Antibody variants against a bacterial DUF2750 domain-containing protein

The surface covered by this antibody Fv was a patch of strands, helices and loops on a bacterial DUF2750 domain-containing protein, where aromatic and aliphatic side chains lay among charges of both signs. All structures and binding effects described here were inferred by computation, not observed in experiments.

Target sequence: MKKQNIQNSSYLQRERNFLSTITSEDTFQVIIGNDGSSTLLLWQDEYYMESYLNSCKTPIRLNKVDTVYFLKWMKENHQEMNYAIHPAFGQESPKLSTKELSEKIIEKMESDGDFYDTLRANNLL

Starting antibody: VH: QVQLQQSGPRLVRPSQTLSLTCAISGDSGNALEYPWSWIRQSPSRGLEWLGRTHYMVGWVNDYAVSVKSRITVNPDTSRNQFTLQLNSVTPEDTALYYCARDGDTRIDGSYYFGYWGQGTLVTVSS VL: QSALTQPASVSGSPGQSITISCTGTSSMVRYLRQVSWYQQHPDKAPKVLLYEVSKRPSGVSSRFSGSKSGNTASLTISGLQAEDQADYHCSSLNPSLGIVFGGGTKLTVL

Predicted complex (target, then binder):
């Protein structure tokens, strides 16, 4: 599917693409944007992140980390943060709690097979 | 170019705390720009990554499981340096200790050690 | 034993190519895209040769190349030279242990 189609799709399609991409062998990373608010912005691909930043007037600090590291970080630092998966200007951007987001990522990893030992070893199950 | 200069004692007694400092200088030496790691090397264990500090929504530490209960890595942005504290040392902690700049997780998500300090041989013995 | 397995030693003659392997556990397959390689001469700190499997930092000779397949990464040194005699280490993320290094490979140039 072309990236333009995902960018213009519903939130549910953007969420599915995010979860599939960050758990894939080709990527296995999350892009995290921090604008100083209590909501972290998340992207699966630089194309979508750059589309957002081209319209954004607020400075955003970026990090790109592996998906398991991100899960561990959320477990240790979840208290005050919300998360927006694949936000796009002019589109719905629901905010997820640490619990909601981590459960979605873990469920996707469990459904894809060989993550069980990794998740257990990091106390994520 | 970045330069890492290490300092700290060469001899530590068992049960004491090993403390080392890594001073950062050069073009890309701002402590907030990169993750910073401690790595040690011994004949019996080879290279061992011990832990790192980096800034991601505040300062965050990530430690090797083998030392997680005994290690602290602290940034000191006012002095552009970071420190290692390893508690309750035994002779098995005798090693050549390096500080290193970790990869740039801010932009490209790479995990590698591009710059290393000169190394500090620390002996733990009574 | 380390989570990354390297041969203890390899040897080659000047001008030849040699390959050093670095094999992780099956859980590390998604992490070997982050594998990095280091050259270490006696009494020196390691020096990065490759990162993200095959990327060379500025100043590293194109004689050093990298690849991966499954849970195994490889460093290839072509046109072997006397100064290539050193220890070689691989490193990658391990989802359970943190950052890990292989046991190291001593390269002897004959």
């Amino acid at each position: 599917m072309k990236k333009q189609n995902i960018q213009n799709s519903s939130y549910l399609q953007r969420e599915r693409n995010f979860l599939s991409t960050i758990t894939s062998e080709d990527t296995f990373q999350v892009i995290i944007g921090n604008d100083g608010s209590s909501t972290l912005l998340l992207w699966q691909d630089e194309y979508y992140m750059e589309s957002y930043l081209n319209s954004c007037k607020t400075p955003i600090r970026l990090n790109k980390v592996d998906t398991v590291y991100f899960l561990k970080w959320m477990k240790e630092n979840h208290q005050e943060m919300n998360y927006a998966i694949h936000p796009a200007f002019g589109q719905e951007s629901p905010k997820l709690s640490t619990k909601e987001l981590s459960e979605k990522i873990i469920e996707k990893m469990e459904s894809d097979g060989d993550f069980y030992d990794t998740l257990r070893a990091n106390n994520l199950l | 170019q970045v330069q890492l200069q290490q300092s700290g004692p060469r001899l530590v007694r068992p049960s004491q705390t090993l403390s080392l400092t890594c001073a950062i200088s050069g073009d890309s030496g701002n402590a907030l720009e990169y993750p910073w790691s401690w790595i040690r090397q011994s004949p019996s264990r080879g290279l061992e990554w011990l832990g790192r500090t980096h800034y991601m929504v505040g300062w965050v530490n990530d430690y090797a499981v083998s030392v997680k209960s005994r290690i602290t890595v602290n940034p000191d942005t006012s002095r552009n340096q970071f420190t290692l504290q390893l508690n309750s040392v035994t002779p098995e902690d005798t090693a050549l200790y390096y500080c290193a700049r970790d990869g740039d997780t801010r932009i490209d998500g790479s995990y590698y050690f591009g710059y290393w300090g000169q190394g500090t041989l620390v002996t733990v013995s009574s | 034993q380390s989570a990354l397995t390297q041969p203890a030693s390899v040897s080659g003659s000047p001008g030849q190519s040699i390959t050093i392997s670095c094999t992780g556990t099956s859980s590390m397959v998604r992490y070997l895209r982050q594998v990095s390689w280091y050259q270490q001469h006696p009494d020196k700190a390691p020096k990065v040769l490759l990162y993200e499997v095959s990327k060379r930092p500025s100043g590293v000779s194109s004689r050093f190349s990298g690849s991966k397949s499954g849970n195994t990464a490889s460093l290839t040194i072509s046109g072997l030279q006397a100064e290539d005699q050193a220890d070689y280490h691989c490193s990658s993320l391990n989802p359970s242990l943190g950052i890990v290094f292989g046991g190291g490979t001593k390269l002897t140039v004959l």

Antibody residues are marked HC for the heavy chain or LC for the light chain, and unmarked residues belong to the target. Numbering is sequential along each chain. Each variant was compared with the baseline, the best design up to that point.

LC Y31V changed a CDR-L1 tyrosine that lay against Phe28 and Asp66 and formed a hydrogen bond with the latter. The mutation was predicted to be harmful. Valine kept only the Phe28 contact, and gains elsewhere, including a salt bridge from HC Asp62 to Lys72, did not compensate. The side chain was probably too short to span both target residues as a ring could.

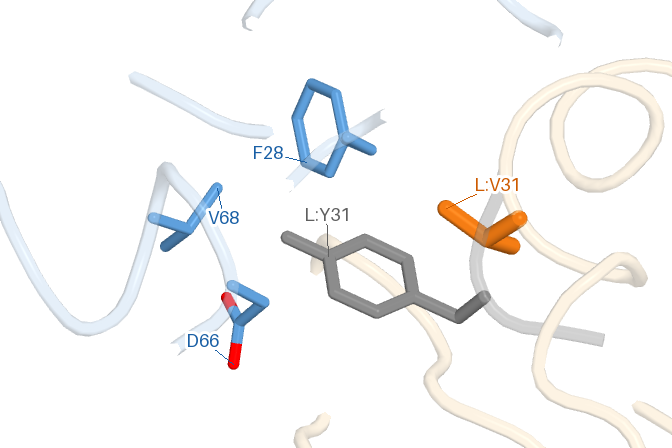
LC Y31V beside Phe28, Asp66 and Val68, with the old side chain gray, the new one orange and target residues blue. Here and below, any dashes link polar atoms that lie close in one sampled model; the text counts only contacts that most of the models share.

HC G109M added a side chain to a CDR-H3 glycine whose backbone hydrogen-bonded to Gln29. It was predicted to be harmless but brought no advantage, so the baseline stood. The bond disappeared and methionine only grazed Gln29 and Lys64, suggesting that the bond was dispensable and that the position had room to spare.

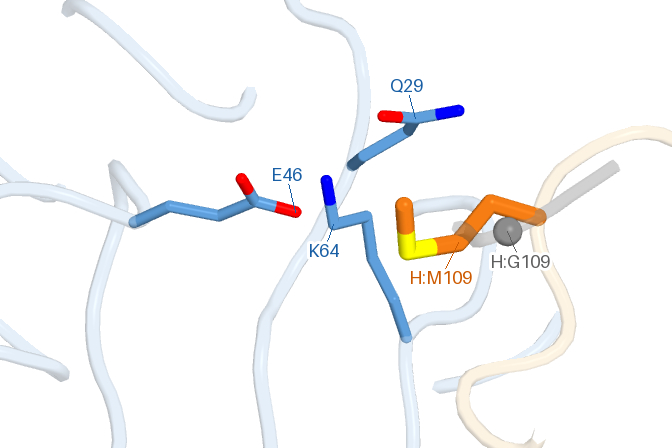
HC G109M with target Gln29, Glu46 and Lys64.

In HC R106Q + LC Y31F, the first mutation removed a CDR-H3 arginine that rested against the like-charged Arg61, and the second removed the hydroxyl bonded to Asp66. The pair was harmless in the prediction and was not retained. Glutamine brushed Leu62, Asn63 and Lys64, while phenylalanine contacted Phe28, Asp66 and Val68. The ring may have mattered more than its hydroxyl, although relief of charge repulsion could have masked a loss.

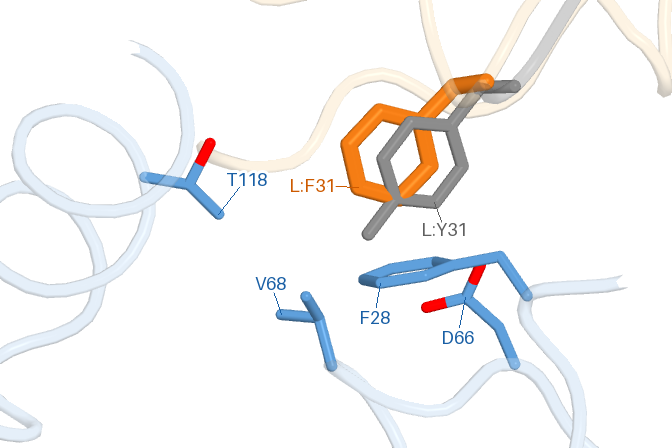
LC Y31F among target Phe28, Asp66, Val68 and Thr118.

HC T105Y + LC Y31F combined the same hydroxyl removal with enlargement of a CDR-H3 threonine that had no stable target contact. The predicted effect was harmful. The new tyrosine only skimmed Leu62, Asn63 and Lys64, phenylalanine held Phe28 alone, and HC His54 lost its hydrogen bond to Tyr69. Added bulk in CDR-H3 may have shifted the antibody, but neither mutation was tested alone.

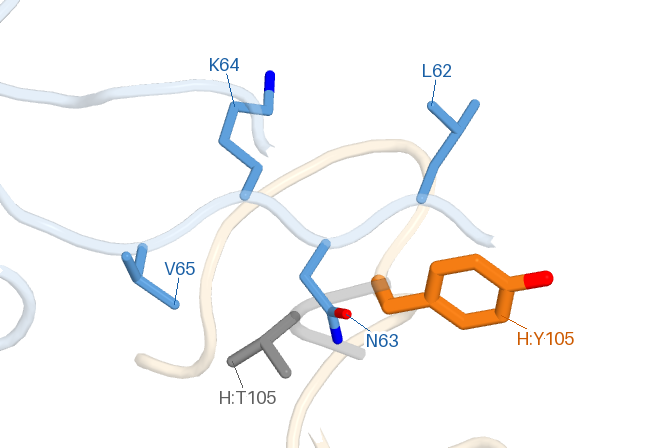
HC T105Y beside the target stretch from Leu62 to Val65.

HC V57Y replaced a CDR-H2 valine nestled against Leu40 and Trp73. This was predicted to be harmful. Tyrosine kept the Trp73 contact but left Leu40, reaching Asn34 and Met81 instead. Its long, polar-tipped ring probably fitted this hydrophobic patch less well than compact valine.

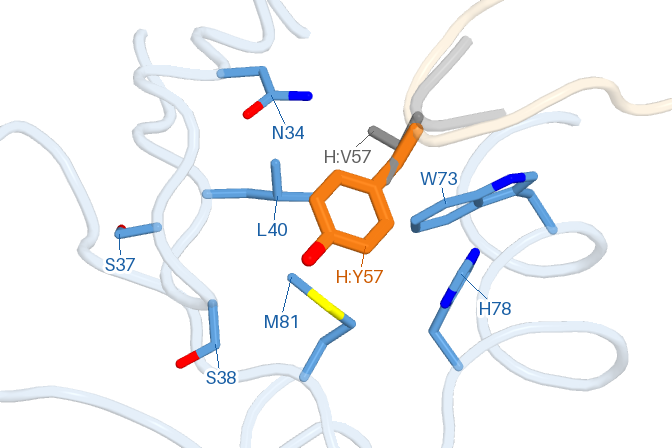
HC V57Y with target Asn34, Leu40, Trp73 and Met81.

HC V57H + LC R30I altered that valine together with a CDR-L1 arginine that lay across Glu25, Phe28 and Phe115 and bonded to the Thr23 backbone. The combination was predicted to be harmless, leaving the baseline unchanged. Histidine contacted Trp73 and Met81, and isoleucine preserved the arginine's packing partners, although LC Pro95 lost its backbone bond to Asn122. Losing Leu40 thus seemed tolerable with a smaller ring, unless the light-chain mutation offset a cost.

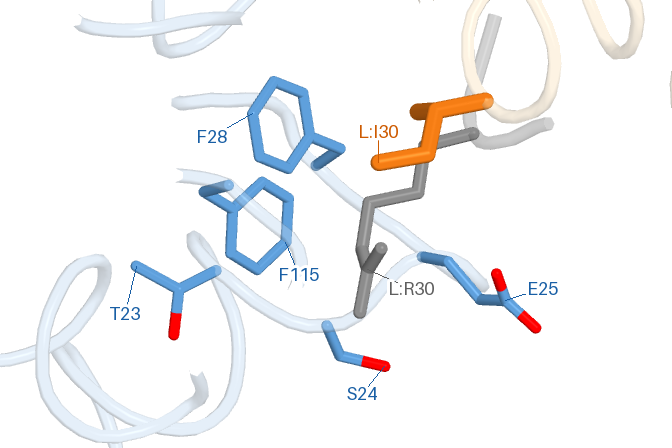
LC R30I near target Thr23, Glu25, Phe28 and Phe115.

HC G109I put a branched side chain on the glycine that bonded to Gln29. The prediction was for a harmless change, and glycine stayed. Isoleucine settled against Lys64 and Val65, perhaps exchanging the hydrogen bond for packing of similar worth.

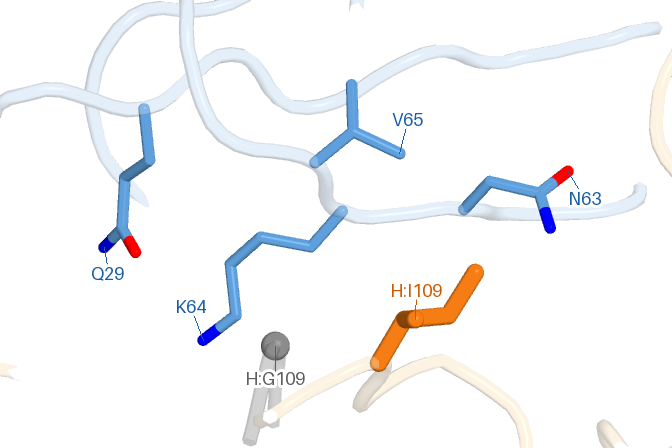
HC G109I with target Gln29, Lys64 and Val65.

HC D108R + LC L93F reversed the charge of a CDR-H3 aspartate that lightly touched Lys64 and enlarged a CDR-L3 leucine lying against Asp66. The pair was predicted to be helpful and became the baseline. Arginine still made only marginal contact with Lys64, whereas phenylalanine reached Tyr69 as well as Asp66. LC Pro95 gained contact with Val68 and switched its backbone bond from Asn122 to Lys72, and LC Arg30 bonded to Thr118. Better seating of CDR-L3 against the helix bearing Tyr69 was a plausible cause, but the credit could not be divided between the mutations.

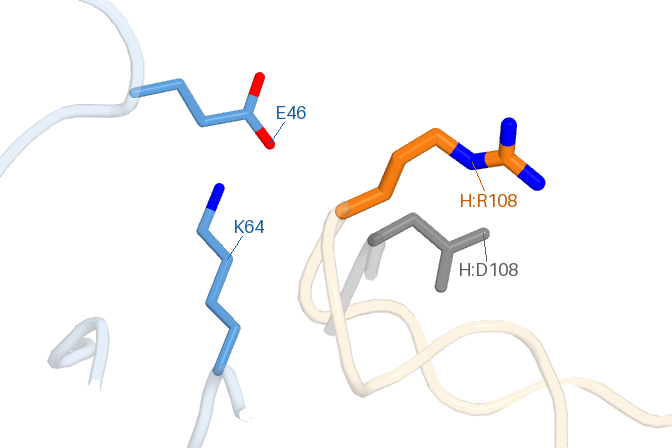
HC D108R with target Glu46 and Lys64.

On this baseline, HC Y55S + LC P95W replaced a CDR-H2 tyrosine lying against Arg61 and the CDR-L3 proline that engaged Val68 and Lys72. The variant was predicted to be severely harmful. Serine scarcely reached Arg61 and Asn63. Tryptophan contacted Val68, Thr118, Ala121 and Asn122, but the Lys72 bond vanished, LC Phe93 left Tyr69, and LC Arg30 lost its polar links to Glu25 and Thr118. Uncovering Arg61, swapping a rigid proline for a bulky ring, or both may have unseated the interface.

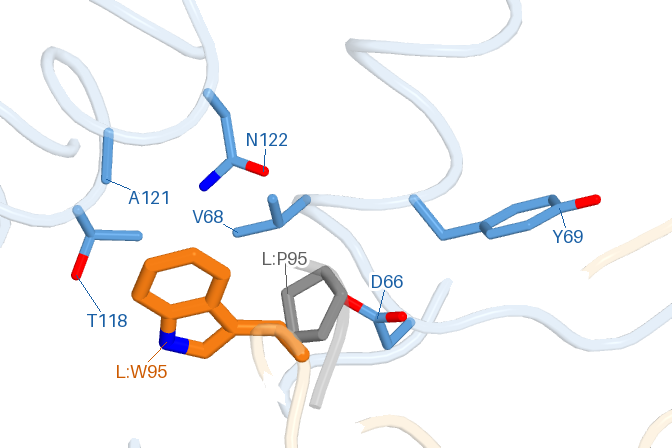
LC P95W among target Val68, Thr118, Ala121 and Asn122.

HC W36S shrank a CDR-H1 tryptophan that had no lasting contact with the target. Predicted to be helpful, it joined HC D108R + LC L93F in the baseline. Serine made no lasting contact either, but HC Met56 gained Val65 and LC Glu52 formed a salt bridge with Lys64. Less favorably, LC Lys55 approached that same lysine, and HC Leu32 lost its backbone bond to Arg61. The benefit was presumably indirect, with removal of the large ring letting neighboring loops settle differently.

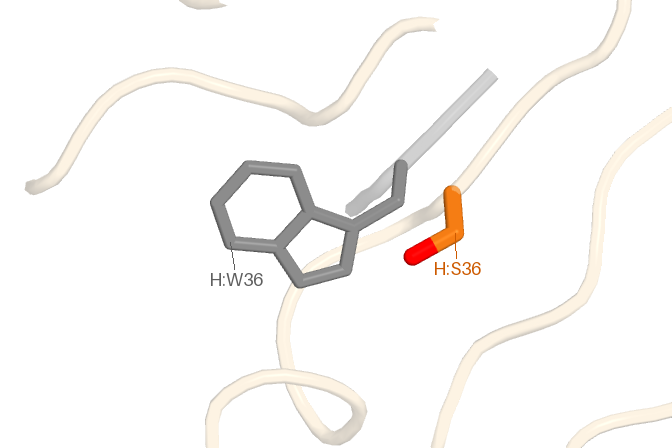
HC W36S, with no target residue near enough to be drawn.

HC G109P + LC V53A changed the CDR-H3 glycine, which now only grazed Lys64, and a CDR-L2 valine without a stable target contact. Together they were predicted to be harmless, and neither was kept. Proline lightly touched Lys64 and Val65, while alanine stayed out of contact. Gains elsewhere, such as HC Met56 against Tyr69, brought no net benefit. Tolerance of proline suggested that the loop did not need glycine's flexibility here.

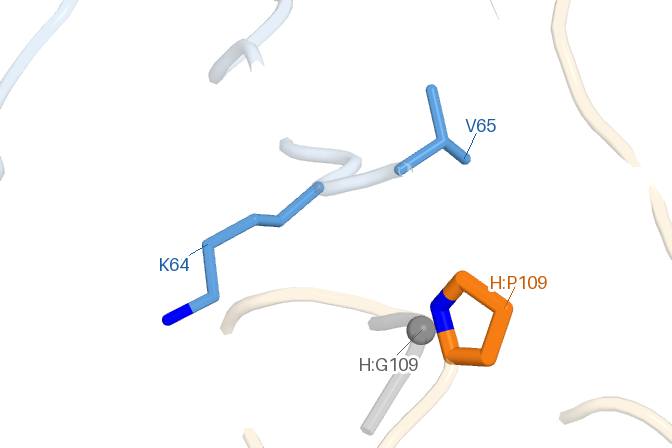
HC G109P beside target Lys64 and Val65.

HC S110T + LC M28E altered a CDR-H3 serine at the edge of Lys64 and a CDR-L1 methionine with no regular target partner. The computed effect was harmless, and the baseline remained. Threonine made no stable contact, while glutamate hydrogen-bonded to Thr118. Such a peripheral bond may have been worth little more than the bonds to water it replaced.

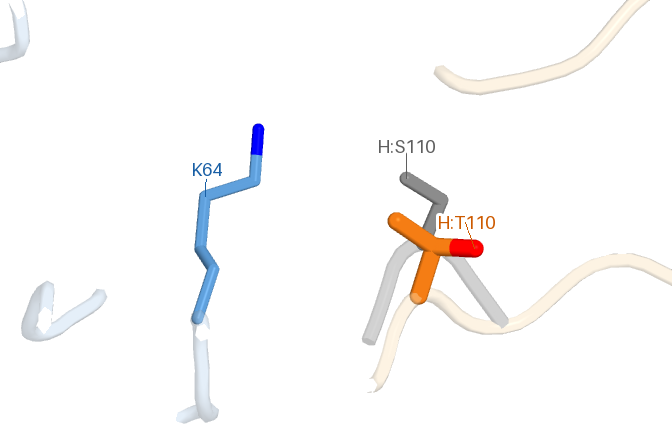
HC S110T with target Lys64.

LC R30Y replaced the arginine that lay across Glu25, Phe28 and Phe115 and now formed a salt bridge with Glu25. It was predicted to be harmless and was not carried forward. Tyrosine kept those packing partners and added Ser24, while LC Tyr31 regained Phe28. As with isoleucine earlier, covering this surface appeared to matter more than carrying a positive charge.

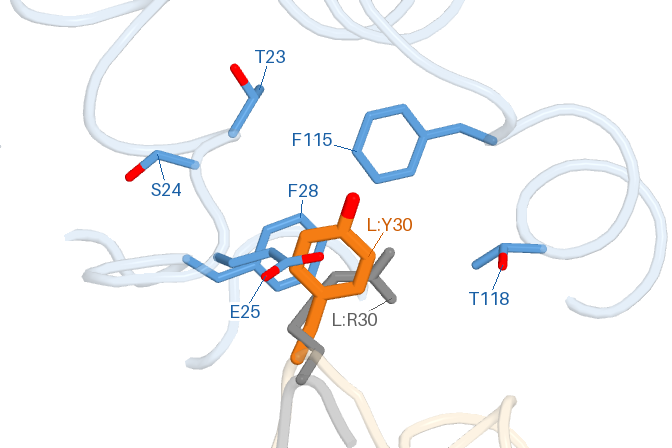
LC R30Y near target Ser24, Glu25, Phe28 and Phe115.

HC R108N changed the arginine introduced earlier, which now sat near the like-charged Arg61 and made backbone-to-backbone hydrogen bonds with Leu62 and Lys64. The mutation was harmless by prediction, so arginine stayed. Asparagine kept only the Lys64 bond but removed the charge repulsion, effects that may have cancelled. In this setting the position seemed to act mainly through its backbone.

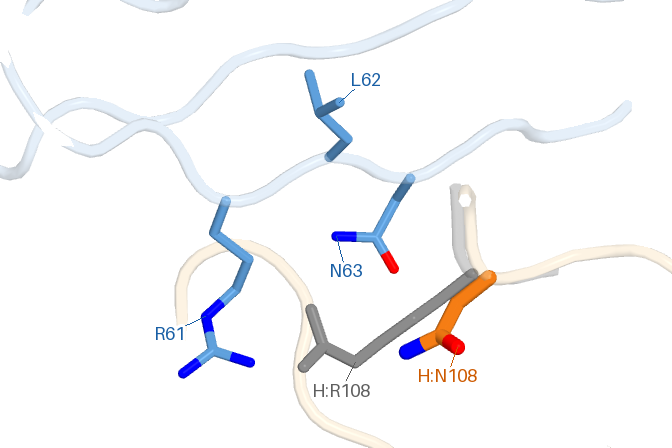
HC R108N beside target Arg61, Leu62 and Asn63.

The best design overall was HC W36S + HC D108R + LC L93F. It was predicted to be far better than the starting antibody, and its interface was modelled with confidence.

Final antibody: VH: QVQLQQSGPRLVRPSQTLSLTCAISGDSGNALEYPSSWIRQSPSRGLEWLGRTHYMVGWVNDYAVSVKSRITVNPDTSRNQFTLQLNSVTPEDTALYYCARDGDTRIRGSYYFGYWGQGTLVTVSS VL: QSALTQPASVSGSPGQSITISCTGTSSMVRYLRQVSWYQQHPDKAPKVLLYEVSKRPSGVSSRFSGSKSGNTASLTISGLQAEDQADYHCSSFNPSLGIVFGGGTKLTVL

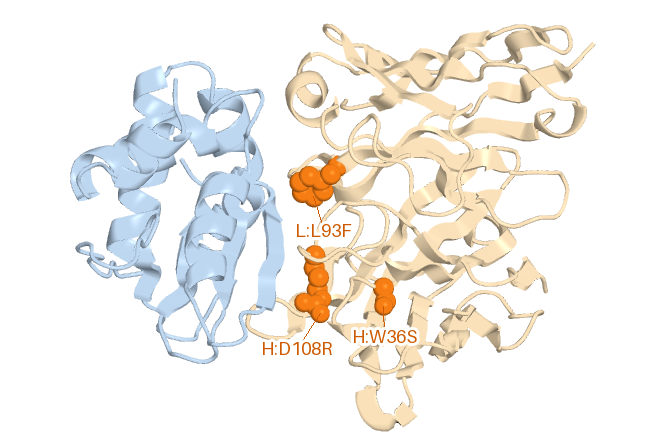
The final complex, with the target pale blue, the antibody pale orange and side chains that differ from the start as orange spheres.

The predictions favored a binder that covered the target's hydrophobic patches with side chains of suitable size. HC Met56 and the compact HC Val57 covered Trp73, while the aromatic LC Phe93 and rigid LC Pro95 met the helix bearing Val68, Tyr69 and Lys72. LC position 31 favored an aromatic ring beside Asp66, and LC position 30 accepted varied side chains able to cover Phe28 and Phe115. CDR-H3 followed the strand from Leu62 to Lys64 through the hydrophobic HC Ile107 and the backbone of HC position 108. Salt bridges joined HC Glu33 to Arg61, HC Arg106 to Glu50 and LC Glu52 to Lys64, and HC Tyr55 laid its ring against Arg61.

Away from direct contact, the predictions preferred serine to tryptophan at HC position 36, while the side chains tried at HC position 109 offered no gain. They argued against valine at LC position 31, tyrosine at HC position 57, the pair HC T105Y + LC Y31F and, most strongly, the pair HC Y55S + LC P95W.